Designing a minibinder against a zinc ribbon domain-containing protein

The site on this zinc ribbon domain-containing protein is mostly helical, and it mixes leucine, isoleucine, methionine and tyrosine with charged side chains, many of them acidic. The chemical problem is to cover the nonpolar patches while leaving the neighboring polar groups either water or a suitable partner. Every structure and effect described here is a computed prediction, with no binding measurement behind it.

The target sequence, which may be one domain of the protein, is: MIHIKETEIIPLLKEAQTEYSQKITEGDPKDVEMAERIEEALTQAMDIVYDYQSMADEHKRMVEKYETEAPVIKRGMDFYCCPACGKRTSRNHTHCHWCGKKLGW

The starting binder, of 86 residues, is: NEIDLKSISPKEFLRLIVEGLIDALESKPFKGLTIDRAISVAAALVVAHYKVTEKRLPTPEEIEEIFREVEESFEEYLEEVERRRQ

Modelled complex:
Amino acid sequence: MIHIKETEIIPLLKEAQTEYSQKITEGDPKDVEMAERIEEALTQAMDIVYDYQSMADEHKRMVEKYETEAPVIKRGMDFYCCPACGKRTSRNHTHCHWCGKKLGW
Amino acid sequence: NEIDLKSISPKEFLRLIVEGLIDALESKPFKGLTIDRAISVAAALVVAHYKVTEKRLPTPEEIEEIFREVEESFEEYLEEVERRRQ
Repeated sequence: MIHIKETEIIPLLKEAQTEYSQKITEGDPKDVEMAERIEEALTQAMDIVYDYQSMADEHKRMVEKYETEAPVIKRGMDFYCCPACGKRTSRNHTHCHWCGKKLGW
Repeated sequence: NEIDLKSISPKEFLRLIVEGLIDALESKPFKGLTIDRAISVAAALVVAHYKVTEKRLPTPEEIEEIFREVEESFEEYLEEVERRRQ
């Protein structure tokens, strides 16, 4: 999948769909069939973009949790907590055994 | 790393879209993605890009040409897939 800015593509697809919807309602009969075809195509495109965004967000969340380290939170002498889930961690773990967050010691 | 819609040519954009949708068709993370649906998605993206670069929507004749070009691009891919099965 190509990388397009998410904030640019959805608004553009919605704007185009709105204009074609107006052509279906108010337009020349010869143009209506193609306007309906492209309006449906725009709906399908937005559905795919939303699915892609959902998958990319989940992947980013998993990468950030498992691969990107964050410093543990010190709450006392020899008492450290995971910065992501807040539960107590162990110094001999590179990742929180509760949620999988990579720990920075 | 992101594509700037204002600077990419229509031919290059279509090529990248088709390649991305073919990867999606083969990789199976998009259940329910069919070739017909991929053609529709590609055409819609080309129309959106056209509006960005030309600052107007394509005419009905231009939309017909867009669908034809998209279908031809996927046809080349489909022929390659068929050859791999033989």

Each candidate makes one change to the binder and is compared with the current lead, initially the starting design.

1. I63→L alters the binder's third helix. The starting design has no reliable placement on the target, so I63 has no contacts to describe. The modelled interface improves, and this candidate becomes the current lead. L63 rests against target Y20, M34 and I38. Leucine has the same size as isoleucine but branches farther from the backbone, which may suit both its own helix and this nonpolar patch.

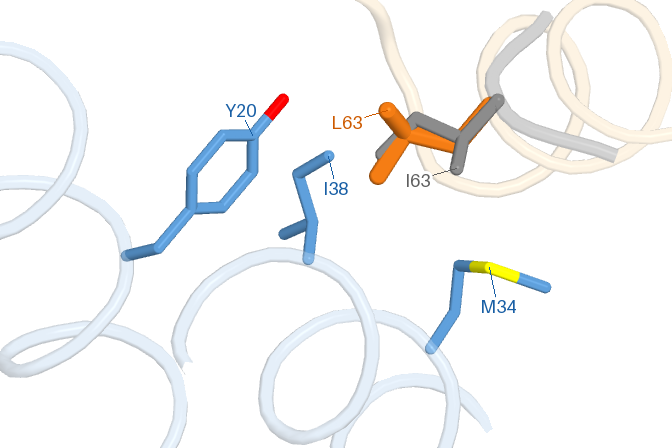
I63→L beside target Y20, M34 and I38, with the old side chain gray, the new one orange and target residues blue. These views use one predicted model apiece and draw its polar contacts as dashes; the text follows the consensus of the predictions, so the two can differ.

2. L33→N replaces a binder loop residue that only grazes target I48. The change is predicted to weaken binding greatly and is discarded. The model can no longer place the binder with confidence. So faint a contact hardly explains this; perhaps the leucine supports the binder's own loop in a way that a polar amide cannot.

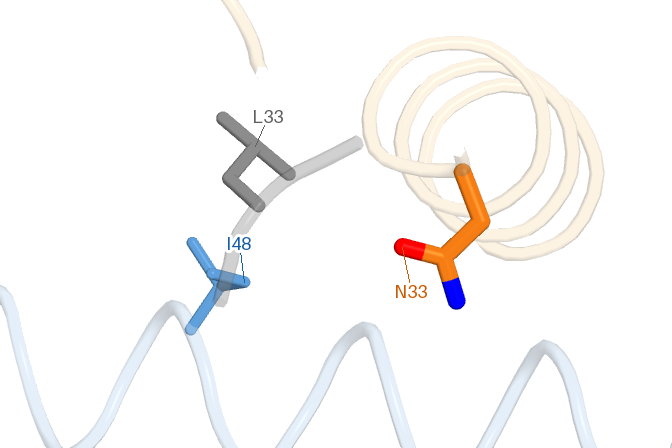
L33→N near target I48, with the candidate overlaid on the current lead's pose.

3. E64→D shortens a third-helix side chain that lies against target M34. Predicted binding is reduced, so E64 stays. D64 still touches M34 and carries the same charge, leaving no obvious cause in the contacts. Aspartate may cover the methionine less well, and it is generally less comfortable in a helix.

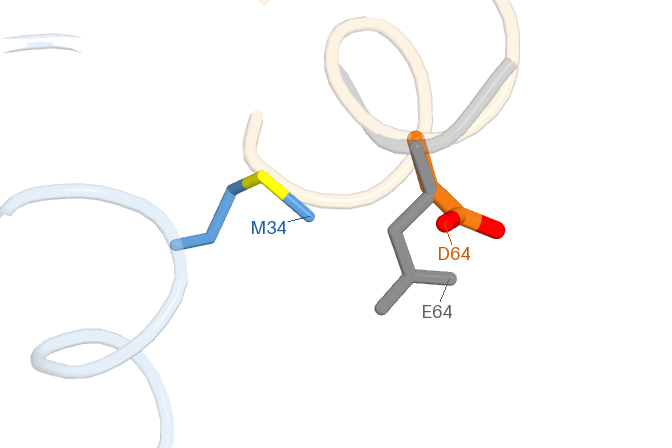
E64→D beside target M34.

4. V47→T swaps a methyl for a hydroxyl in the second helix, where the valine sits against target I38. The predicted effect is strongly positive, and the candidate takes over as the current lead. T47 only brushes target Y20 and I38, while binder K51 gains a salt bridge to target E15. The benefit may come from a small shift in how the helix sits, since the threonine's own contacts do not account for it.

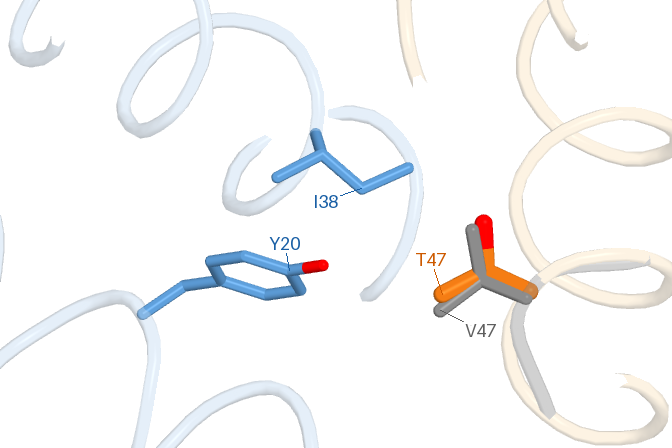
V47→T with target Y20 and I38.

5. I3→T falls in the binder's N-terminal loop, where I3 forms a backbone-to-backbone hydrogen bond with target H3. The modelled interface deteriorates, and I3 is retained. T3 makes only a glancing contact with target E8, and the hydrogen bond is no longer seen. Threonine has the same backbone groups, so the isoleucine side chain probably helps hold the segment in position for pairing.

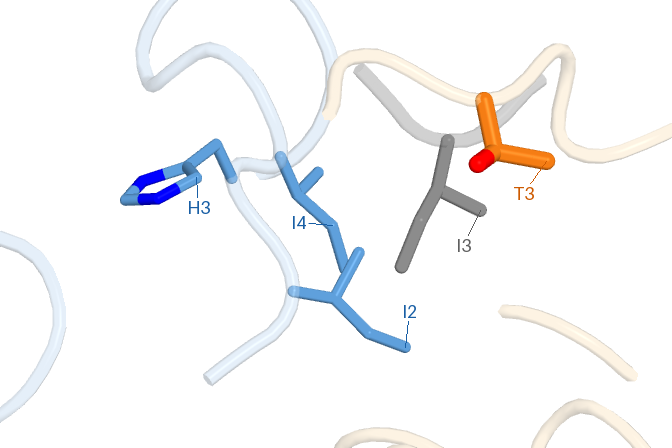
I3→T alongside target I2, H3 and I4.

6. L57→R puts a positive charge on a binder loop residue that lies across target A16, E19 and Y20. Predicted binding is sharply reduced, and the current lead stands. R57 keeps those contacts and forms salt bridges with target E15 and E19, while binder L45, T47 and A48 gain packing against target L13, Y20 and L12, respectively. However, binder P58 loses its backbone hydrogen bond to target Y20, and binder I17 and F30 lose contact with target I2 and M1. The binder appears to shift, giving up more than the new charge pairs return.

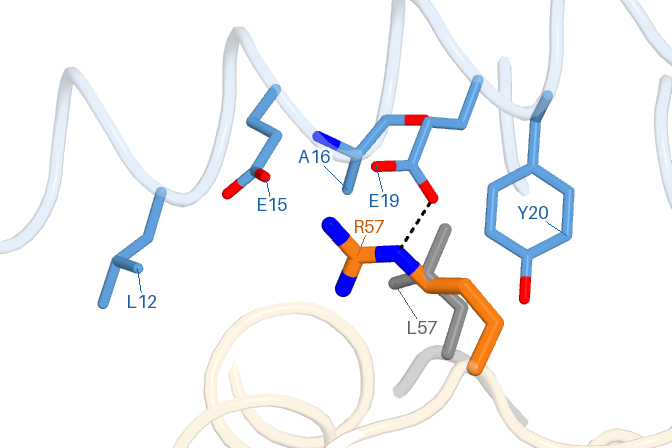
L57→R among target L12, E15, A16, E19 and Y20.

7. L57→F places an aromatic ring at the same position, where leucine covers target A16, E19 and Y20. This change is predicted to strengthen binding and joins L63 and T47 in the current lead. F57 keeps all three contacts and extends to target E15. Binder T47, A48 and K51 gain packing against target Y20, L13 and L12, respectively, although K51 loses a salt bridge to target E19. Taken with the arginine result, this suggests that the spot prefers a broad nonpolar cover despite its acidic neighbors.

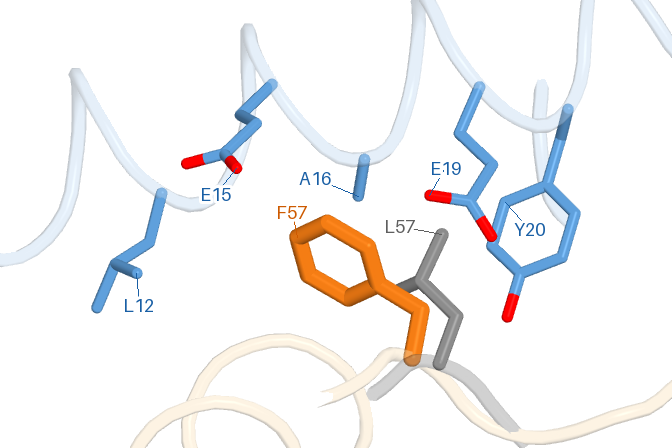
L57→F among target L12, E15, A16, E19 and Y20.

8. K55→G removes a binder loop side chain that has no consistent contact with the target. Predicted binding is essentially unchanged, and the lead keeps K55. The glycine makes no lasting contact either, as would be expected for a position outside the interface.

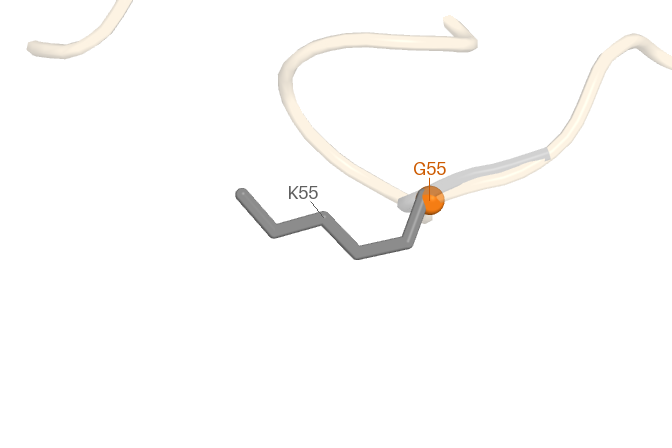
K55→G, with no target residue near enough to be drawn.

9. S40→N enlarges a second-helix residue that touches target A41. The predicted effect is neutral, so the change is not adopted. N40 still touches A41 and now both contacts and hydrogen bonds to target Q44. That bond may simply replace the ones both amides would otherwise make with water.

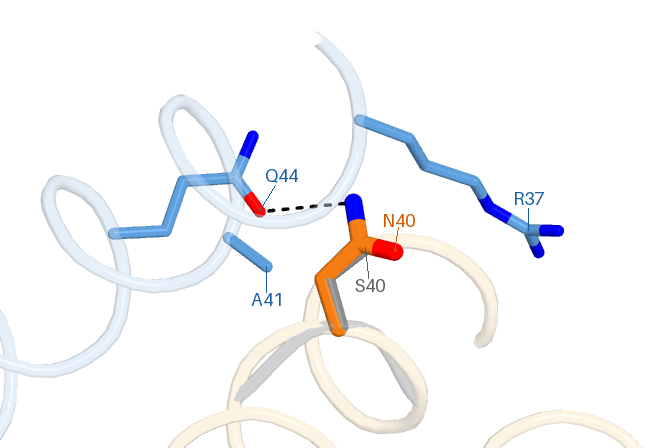
S40→N near target R37, A41 and Q44.

10. P60→M alters a third-helix proline that rests on target D31 and M34. The modelled interface is about as good as before, and P60 remains. M60 keeps both contacts and also reaches target Y20, K23 and A35. The cost of ordering a flexible methionine in place of a rigid proline may cancel the value of the wider coverage.

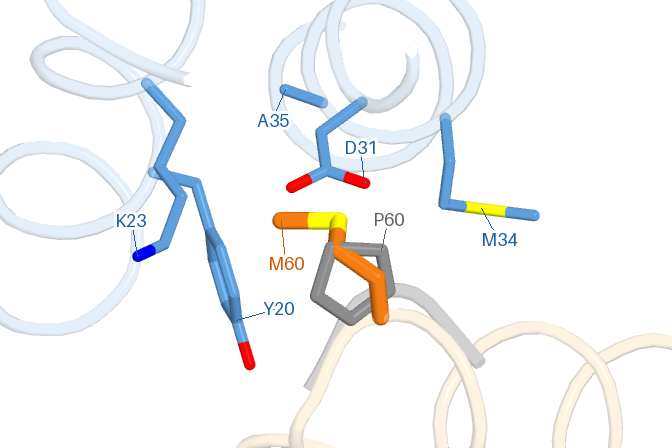
P60→M with target Y20, K23, D31, M34 and A35.

11. E64→R reverses the charge of the binder side chain lying against target M34. Predicted binding holds steady, as does the current lead. R64 maintains that contact and hydrogen bonds to the backbone of target K30, while binder L21 picks up target I2. Since glutamate and arginine both serve and aspartate does less well, length or helix preference seems to matter more here than charge.

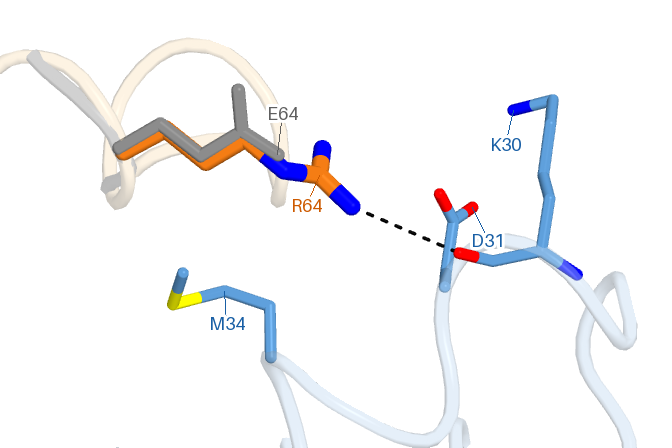
E64→R beside target K30, D31 and M34.

12. V41→R introduces a long, charged side chain in the second helix, where valine nestles against target Q44 and A45. The predicted effect is strongly negative, and V41 is kept. No dependable bound arrangement emerges for this candidate. The target's small alanine probably lets the two helices approach closely, leaving neither room nor a charge partner for arginine.

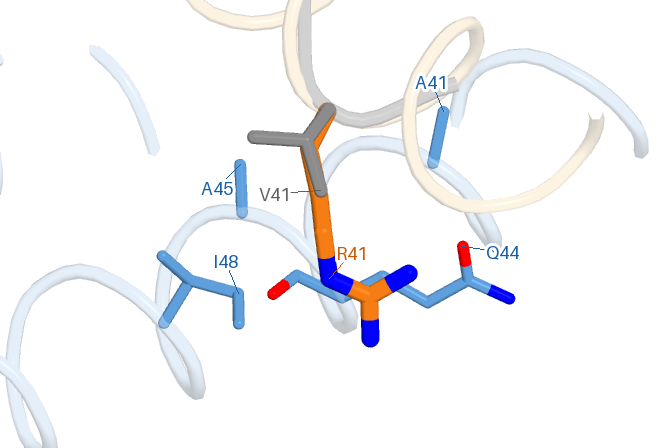
V41→R near target A41, Q44, A45 and I48, with the candidate overlaid on the current lead's pose.

13. A24→L adds nonpolar bulk at a first-helix position with no regular target contact. There is no appreciable change in predicted binding, so alanine stays. L24 reaches target M1, but a residue at the end of a chain is often mobile, and touching it may be worth little.

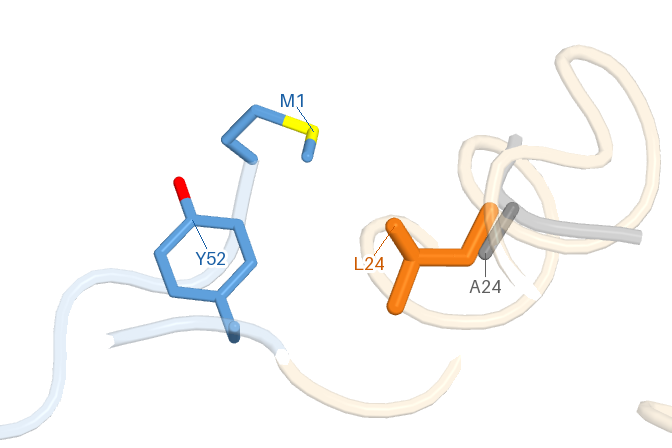
A24→L with target M1 and Y52.

14. V52→F enlarges a second-helix residue that just skims target L12. The change is predicted to weaken binding and is set aside. F52 packs more fully against L12, and binder T47 gains packing against target I38. These added contacts do not explain the loss, though the ring might crowd its neighbors or strain the helix.

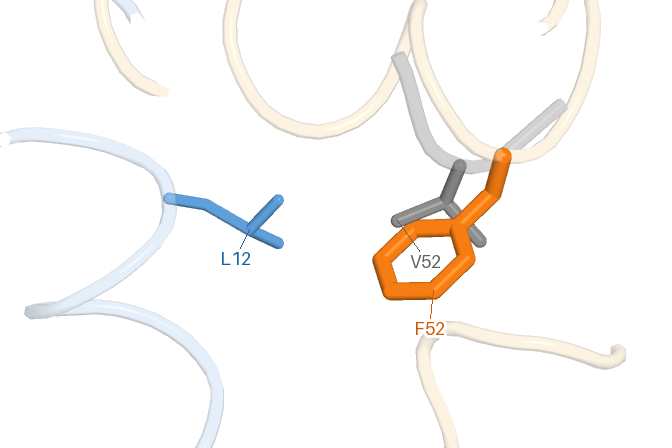
V52→F beside target L12.

15. I17→V trims a first-helix residue that has no persistent target contact in the current lead. The modelled interface neither improves nor deteriorates, and I17 is left in place. V17 touches target I2, apparently to little effect; either branched nonpolar side chain seems adequate.

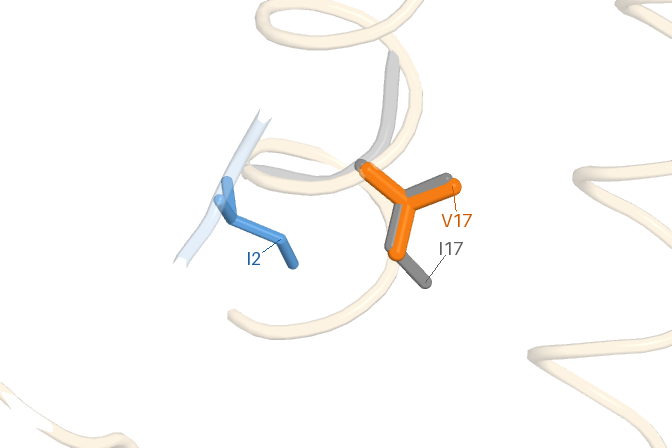
I17→V near target I2.

16. F13→Y adds a hydroxyl to a first-helix ring that leans on target I4. Predicted binding is reduced, so the lead retains F13. Y13 loses that packing and only grazes target I9. The hydroxyl may be poorly accommodated among nonpolar side chains and push the ring out of place.

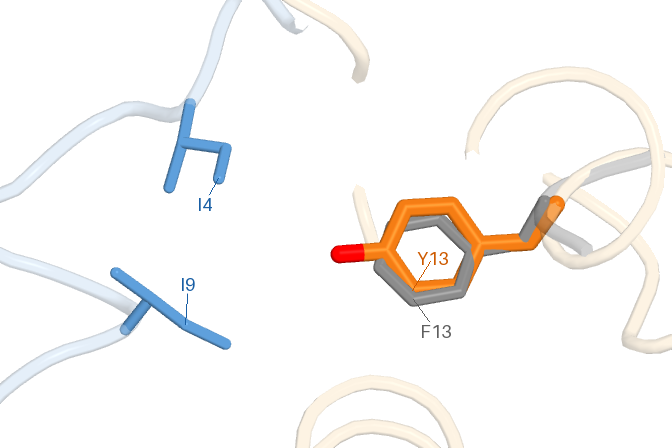
F13→Y with target I4 and I9.

The best design overall is candidate 7, which carries I63→L, V47→T and L57→F. Its modelled interface is greatly improved over the start and is predicted with confidence.

Its sequence is: NEIDLKSISPKEFLRLIVEGLIDALESKPFKGLTIDRAISVAAALVTAHYKVTEKRFPTPEELEEIFREVEESFEEYLEEVERRRQ

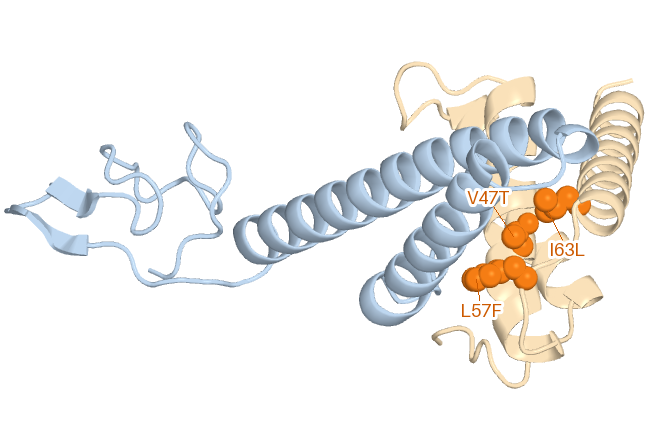
The final complex, with the target pale blue, the binder pale orange and the side chains that differ from the start as orange spheres.

For this target, the predictions favor nonpolar coverage with well-matched shapes. Binder L63 and F67 cover the patch around target M34 and I38, while F57 spreads from target E15 to Y20. Along the second helix, compact V41 and A44 face the target's A41 to A45 stretch, L45 and A48 meet target I9 and L13, and position 47 does better with threonine than valine. Binder F13 covers target I4, and F30 covers target I48, D51, Y52 and M55, although several of these positions, including 30 and 67, remain untested.

Polar contacts complete the modelled interface: backbone hydrogen bonds from binder I3 and P58 to target H3 and Y20, and salt bridges from binder E2, K51 and E71 to target K5, E15 and R37, respectively. Binder position 64 appears to suit a long side chain of either charge, and positions 17, 24, 40, 55 and 60 tolerate the changes tried.

The predictions argue against arginine at binder positions 41 and 57, polar replacements for I3, F13 and L33, aspartate at 64 and an aromatic ring at 52. Extra contacts alone do not reliably improve predicted binding, so each is best weighed against what it may disturb elsewhere.